# Interface variants of a nanobody designed against a VOC domain-containing protein

A glutamine on one of the target's helices lay at the heart of the modelled binding site, with a proline, a leucine and a phenylalanine nearby and an aspartate on a neighbouring strand. The target was a VOC domain-containing protein from Actinomycetes, and the binder was a nanobody (VHH) of 116 residues. All structures and binding effects described here came from computation, and none was measured.

Target sequence: MERVAFTSSSIAHVRLTVTDIERSRQFYESVFGWPVLIEVPENADEPTRNQLSFLFGGVIYDLGGTLLGLRPVAADRFDEDRVGLDHIAFRLASKDELDSAAAHLDELGVAHEPVKDIGPSYILEFRDPDNIALELTAPK

Starting nanobody sequence: QLQLVESGGGLVQAGGSLRLSCTASGSTVEMGWFRQGPGKEREFVAVIIVKYGLTDYVDSVKGRFTISRDNAKNTLYLQMNSLKSEDTAVYYCAALSESDKKTLYWGKGTRVTVSS

Predicted complex (target, then binder):
């Protein structure tokens, strides 16, 4: 067995490119409720904007071990068949939580697939406002 | 509210090193360094996101400057190596407090002079 010179463990962060930061924030914050770690204030002065330029006018959410950022730099629509990302999945603790999430999406008017049994786990698929493919997954 | 106190500035020869410190009076989510050279606009130098230690730098200092933080002392550092005359500036600490993530707080600055 060959070993590499380093060991990676988990994903440290992911950034999603989106087309409209306010629309995407409303979606992700209402659906997932993650705390905002860093954001650009609407009335930021120039020094504040410069210090926060790594956000590209977006936000970073704290998922409790992974960061998820929104970068409002895109003008197109997500297509999982283009080279890049097919989907991203977020772990839930149980099927009961998936059922609660489906009900939550219904209350928000967010279209989603039915909860599916894929063998080792259950999944719940849906889309963000730019058609980014999202999944919730729970073990059996 | 949040108070920031810089120290460590001084006179140093080109090619030399200096370490700046900034102590914050409260919890911060993000801290950074700006500098203002003679007759110039204040410019970004380096930033650290406190919780995860993520950093970024202006291109002109990459590889020469290192931003870091001692969480126990609530103190931000800027290690400046291979100093050049163009690094001469007043260096300002800046931070976003944990309680108010929308207001940038500033220190009074510490002067760095790099002689040739």

Residues were numbered sequentially along each chain, without an antibody numbering scheme. In the starting model, that glutamine, target Gln51, formed a hydrogen bond with nanobody Glu30 and lay against nanobody Phe34, Phe44 and Leu104. Nanobody Val47 and Ile49 covered target Phe54, while nanobody Lys51 and Tyr52 engaged target Asp62. Each candidate was made by editing the best design so far and was compared with it.

1. Glutamine in place of Gly32 was predicted to destabilize the complex. The glycine had made only marginal contact with target Gln51, and the candidate could not be placed on the target with confidence. Because glycine has no side chain, a plausible inference was that this position offered too little room for a long, polar one. The starting design was retained.

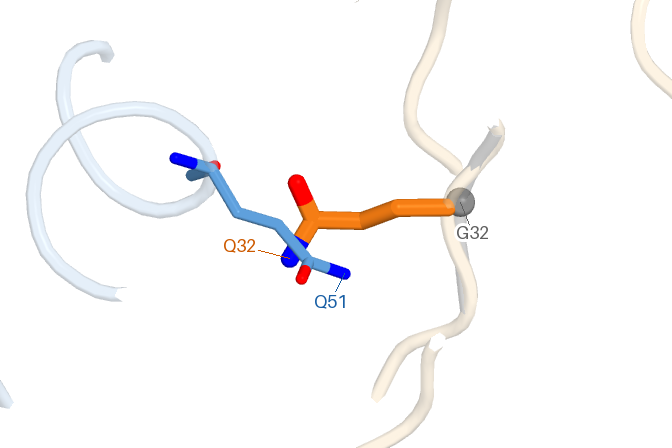
Glutamine in place of Gly32, laid onto the earlier design's pose beside target Gln51, with the old side chain in gray, the new one in orange and the target in blue. Only one of the repeated predictions is pictured each time, with dashes for its possible hydrogen bonds; the text counts only contacts that most of the models share.

2. A candidate with leucine in place of Tyr52 and isoleucine in place of Leu104 gave a less stable predicted complex. Tyr52 had rested against target Leu37, Asp62 and Leu67 and formed a hydrogen bond with the aspartate, while Leu104 had met target Pro47, Thr48 and Gln51. No reliable binding geometry emerged for the candidate. A leucine side chain cannot form that hydrogen bond, and isoleucine branches closer to the backbone than leucine does, so either edit could have been responsible. Neither was kept.

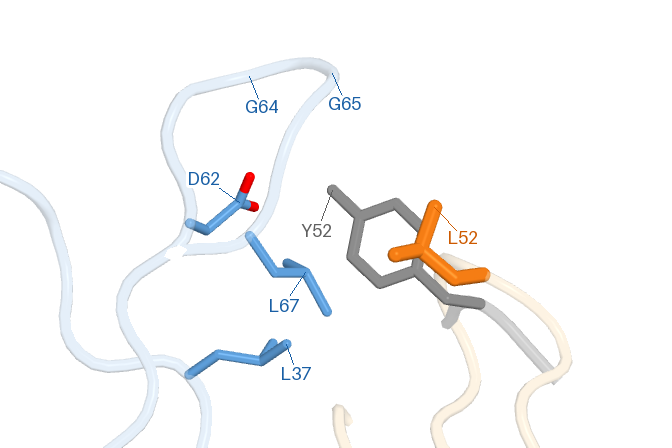
Leucine in place of Tyr52, with target Leu37, Asp62, Gly64, Gly65 and Leu67.

3. Threonine in place of Ala94, together with methionine in place of Leu96, was predicted to stabilize the complex. Ala94 had only grazed target Gln51, whereas threonine, which carries a hydroxyl group, formed a hydrogen bond with it. Leu96 had packed against target Leu52, and the more flexible methionine instead made light contact with target Pro41, Thr48 and Leu52. Elsewhere, nanobody Val47 came against target Gln51, and nanobody Tyr52 gained a hydrogen bond to the backbone of target Gly65. The new hydrogen bonds offered a likely explanation, although the contributions of the two edits could not be separated. This candidate became the best design so far.

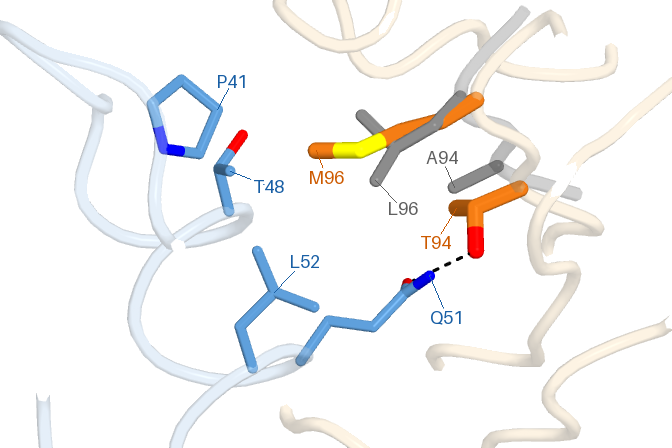
Threonine in place of Ala94 and methionine in place of Leu96, with target Pro41, Thr48, Gln51 and Leu52.

4. With isoleucine in place of both Val29 and Leu104, the complex was predicted to be strongly destabilized. In the best design so far, Val29 lay against target Ile38 and Leu104 against target Pro47. The candidate's position on the target was uncertain, so its contacts could not be compared. Both edits preserved hydrophobic character, which suggested a problem of size or shape at one or both positions. They were discarded.

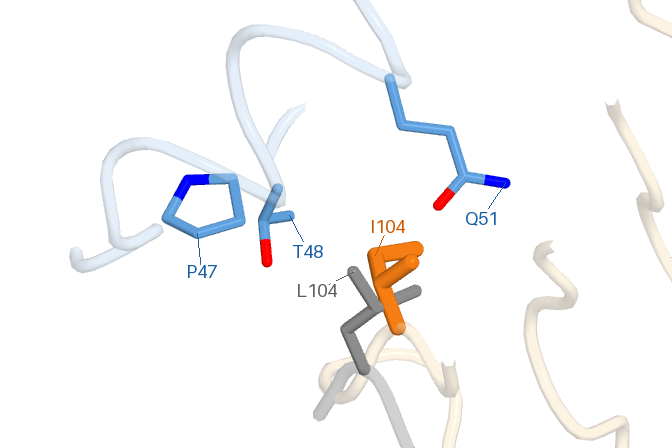
Isoleucine in place of Leu104, with target Pro47, Thr48 and Gln51.

5. Leucine in place of Asp56 and methionine in place of Lys101 were together predicted to destabilize the complex markedly. Asp56 had leaned on target Phe54, and Lys101 had brushed target Val36 and Pro41. Exchanging charged side chains for nonpolar ones can improve packing beside such residues, yet this candidate had no dependable pose. The earlier contacts did not explain the size of the loss, and neither edit was carried forward.

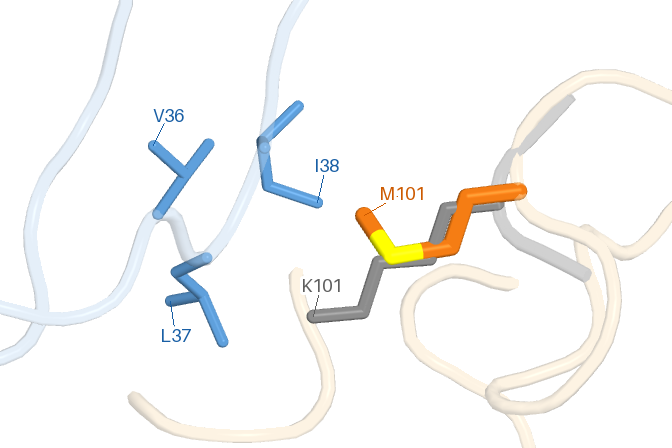
Methionine in place of Lys101, laid onto the earlier design's pose, with target Val36, Leu37 and Ile38.

6. Combining leucine in place of Glu30 with phenylalanine in place of Leu104 was predicted to destabilize the complex. Glu30 had contacted target Ile38 and Gln51, forming a hydrogen bond with the latter, and Leu104 had sat against target Pro47. The edited nanobody was not confidently positioned. Either the loss of the carboxylate or the addition of a rigid ring beside the target helix might have contributed, but this candidate alone could not distinguish them. The best design so far was unchanged.

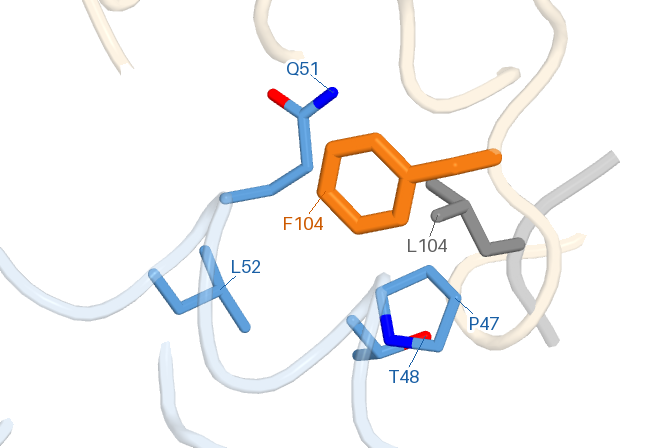
Phenylalanine in place of Leu104, with target Pro47, Thr48, Gln51 and Leu52.

7. Phenylalanine in place of Leu104, as a single edit, was predicted to destabilize the complex severely. The leucine had packed against target Pro47, and no trustworthy arrangement was obtained with the phenylalanine. A broad, flat ring probably fitted poorly against this part of the helix. The loss was larger than in candidate 6, hinting that leucine at nanobody position 30 had partly offset it there. Leu104 was retained.

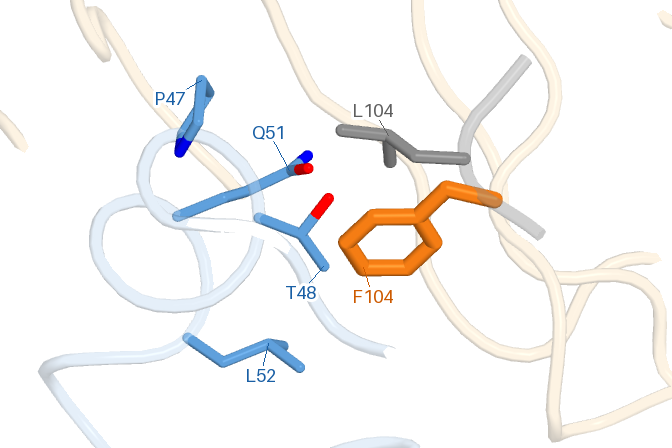
Phenylalanine in place of Leu104, shown beside target Pro47, Thr48, Gln51 and Leu52.

8. For serine in place of Lys51 and leucine in place of Tyr52, the prediction was a large destabilization. Lys51 had formed a salt bridge with target Asp62. Tyr52 had formed hydrogen bonds with that aspartate and the backbone of target Gly65, while also lying against target Leu37 and Leu67. The candidate lacked a well-defined binding mode. Serine is short and uncharged, and leucine has no polar side-chain group, so the pair probably deprived Asp62 of its partners. Neither edit was tested alone, and both were set aside.

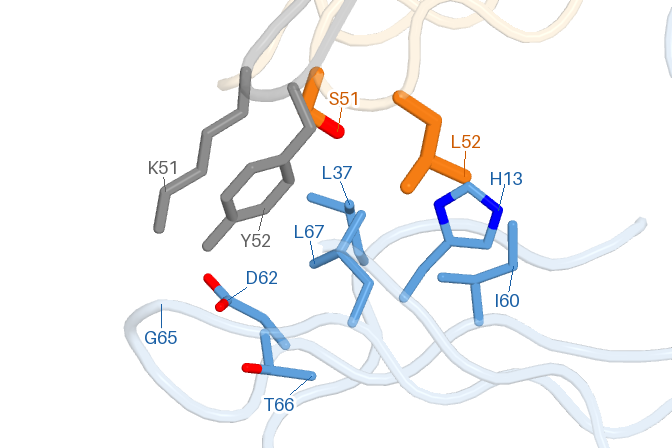
Serine in place of Lys51 and leucine in place of Tyr52, with target residues including Leu37, Asp62, Gly65 and Leu67.

9. Tryptophan in place of Ile49 was predicted to destabilize the complex greatly. The isoleucine had nestled against target Ile38 and Phe54, a nonpolar setting well matched to a compact aliphatic side chain. With tryptophan, the nanobody could not be placed reliably. The much larger indole ring may have crowded these residues and held the surrounding surfaces apart. The edit was not kept.

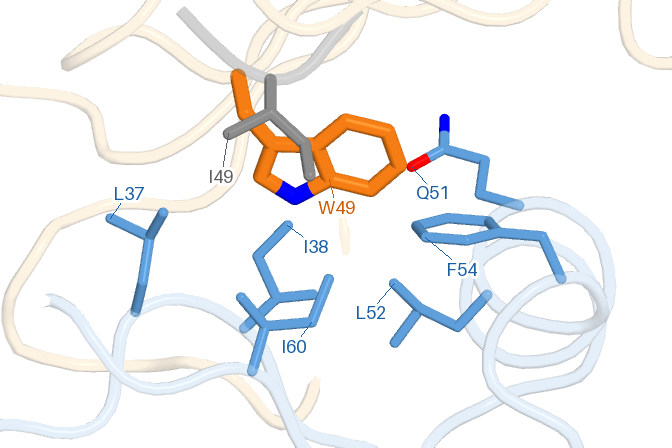
Tryptophan in place of Ile49, with target Leu37, Ile38, Gln51, Leu52, Phe54 and Ile60.

10. Methionine in place of Glu30 was predicted to stabilize the complex greatly. The glutamate had contacted target Ile38 and Gln51 and formed a hydrogen bond with Gln51. Methionine gave up that bond and the Ile38 contact, but remained against Gln51 and reached target Leu52. Burying a carboxylate carries a desolvation cost that a hydrogen bond may not repay, so a flexible, nonpolar chain probably suited this setting better. That reading also agreed with the apparent benefit of leucine here in candidate 6. Met30 joined Thr94 and Met96 in the best design so far.

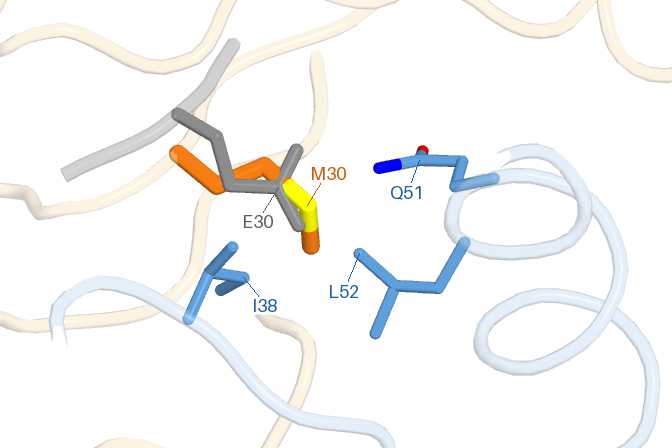
Methionine in place of Glu30, with target Ile38, Gln51 and Leu52.

11. A candidate carrying tryptophan in place of Leu104 showed a pronounced predicted destabilization. In the best design so far, the leucine lay against target Pro47 and Gln51, whereas the tryptophan candidate yielded no credible pose. As with phenylalanine, the likely difficulty was fitting a large, rigid ring where a smaller branched side chain had met the helix. The edit was rejected.

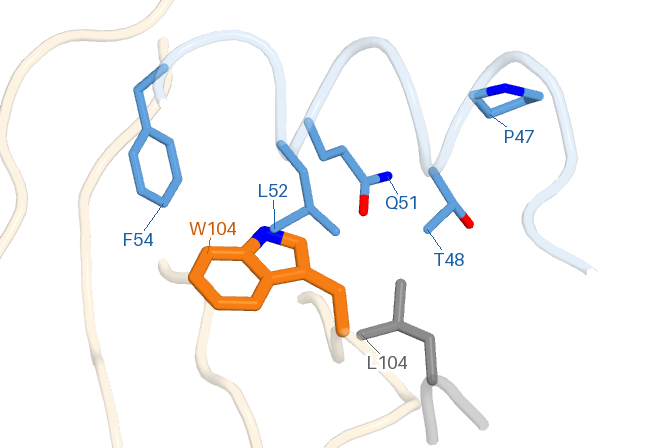
Tryptophan in place of Leu104, with target Pro47, Thr48, Gln51, Leu52 and Phe54.

12. Asparagine in place of Lys101 was predicted to destabilize the complex. The lysine had formed a hydrogen bond with the backbone of target Val36, but the shorter asparagine only skimmed target Val36 and Leu37. Nanobody Ile49 and Lys51 also lost their packing against target Leu37, although nanobody Leu54 gained a contact with target His13. These changes suggested that the reach of lysine helped hold the nanobody close to this target loop. Lys101 was retained.

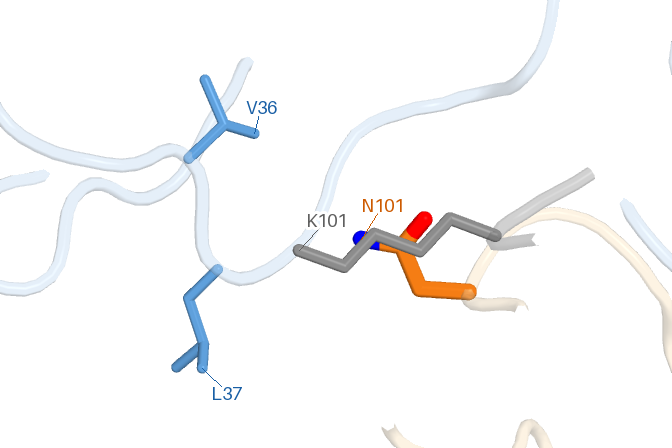
Asparagine in place of Lys101, with target Val36 and Leu37.

13. When tryptophan in place of Val29 was paired with tyrosine in place of Met30, the predicted complex was sharply destabilized. Val29 had been in slight contact with target Leu37 and Ile38, and Met30 had rested on target Gln51 and Leu52. The candidate's binding geometry remained unresolved. Adjacent aromatic residues may have exceeded the available space, but the effect could not be assigned to either one. Both edits were dropped.

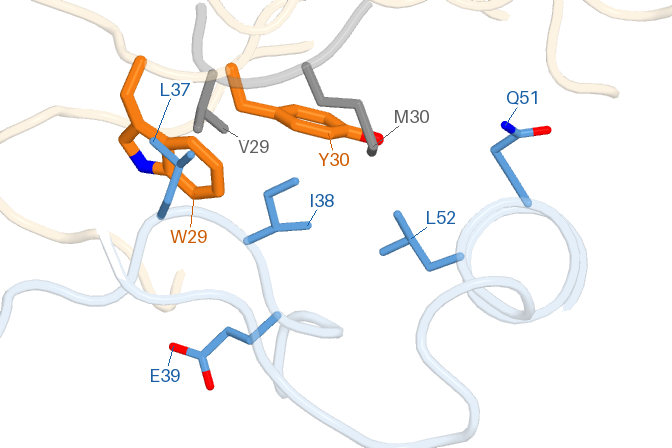
Tryptophan in place of Val29 and tyrosine in place of Met30, with target Leu37, Ile38, Glu39, Gln51 and Leu52.

14. Tyrosine in place of Leu104 was predicted to destabilize the complex strongly. The edit removed the leucine that met target Pro47 and Gln51, and the nanobody no longer had a convincing placement. Tyrosine thus behaved like phenylalanine and tryptophan despite its hydroxyl group, pointing to ring size and shape as the probable shared problem. The best design so far kept its leucine.

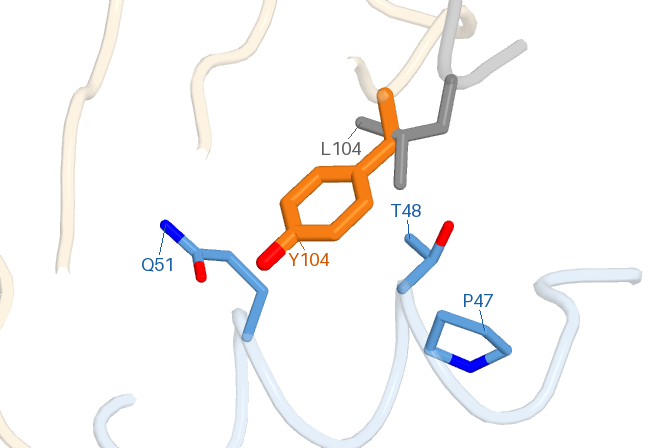
Tyrosine in place of Leu104, with target Pro47, Thr48 and Gln51.

15. With tyrosine in place of Met96, a large destabilization was predicted. Methionine had made only glancing contacts with target Ile38, Pro41 and Thr48, and the tyrosine candidate could not be modelled on the target with confidence. Light contact need not imply spare room, and a space that accepted leucine or methionine may have been unable to hold a rigid ring. Met96 was kept.

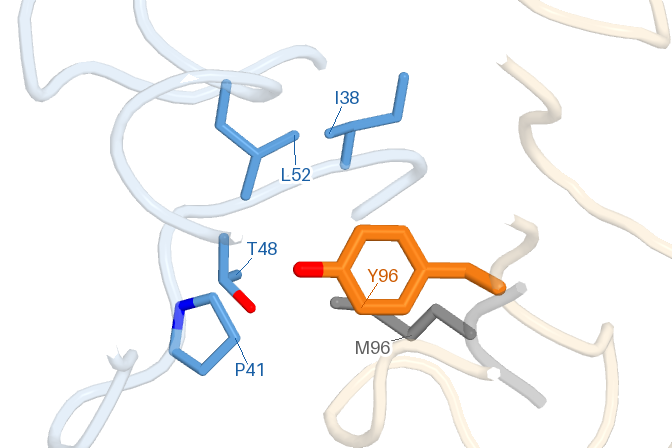
Tyrosine in place of Met96, with target Ile38, Pro41, Thr48 and Leu52.

16. Asparagine in place of Thr94 was predicted to stabilize the complex. Both residues formed a hydrogen bond with target Gln51, and in the candidate nanobody Leu104 also packed against target Thr48. The asparagine amide extends farther than the threonine hydroxyl and may have met the glutamine at a more favorable distance or angle, although the contacts alone did not establish this. The edit was carried forward.

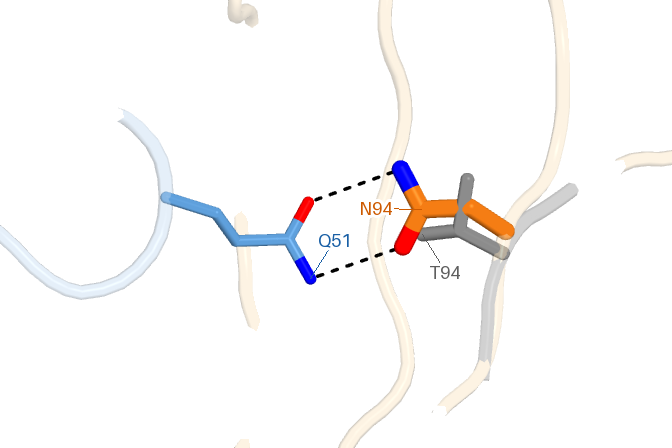
Asparagine in place of Thr94, with target Gln51.

Candidate 16 was the best design overall, and its complex was predicted to be far more stable than that of the starting nanobody. It carried methionine in place of Glu30, asparagine in place of Ala94 and methionine in place of Leu96, and its interface was modelled with confidence.

Final nanobody sequence: QLQLVESGGGLVQAGGSLRLSCTASGSTVMMGWFRQGPGKEREFVAVIIVKYGLTDYVDSVKGRFTISRDNAKNTLYLQMNSLKSEDTAVYYCNAMSESDKKTLYWGKGTRVTVSS

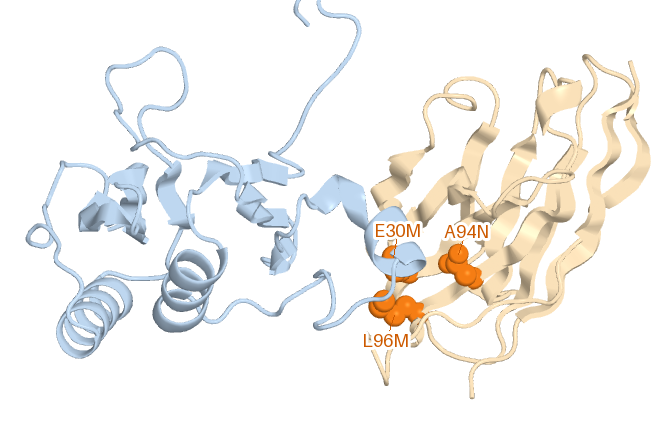
The whole final complex, with the target in pale blue, the nanobody in pale orange and the side chains that differ from the starting design as orange spheres.

Taken together, the predictions favored a binder that surrounded target Gln51 with nonpolar side chains while offering it a neutral hydrogen-bonding partner. Nanobody Met30, Phe34, Phe44 and Val47 supplied the packing, and Asn94 supplied the hydrogen bond. Methionine was much preferred to glutamate at position 30, and asparagine was preferred to threonine at position 94. On either side, nanobody Phe34, Leu104 and Trp106 covered target Pro47, while nanobody Val47, Ile49 and Asp56 met target Phe54.

Away from the helix, the favored design kept a positive charge at nanobody position 51 and a hydrogen-bonding aromatic residue at position 52, both facing target Asp62, along with a long lysine at nanobody position 101. The evidence for positions 29, 51, 52 and 56 came only from paired edits and was correspondingly less specific. The predictions argued against removing the partners of target Asp62 and against shortening nanobody Lys101 to asparagine. Most clearly, they disfavored the aromatic replacements tried at nanobody positions 49, 96 and 104, where the medium-sized nonpolar side chains of isoleucine, methionine and leucine, respectively, suited the target better.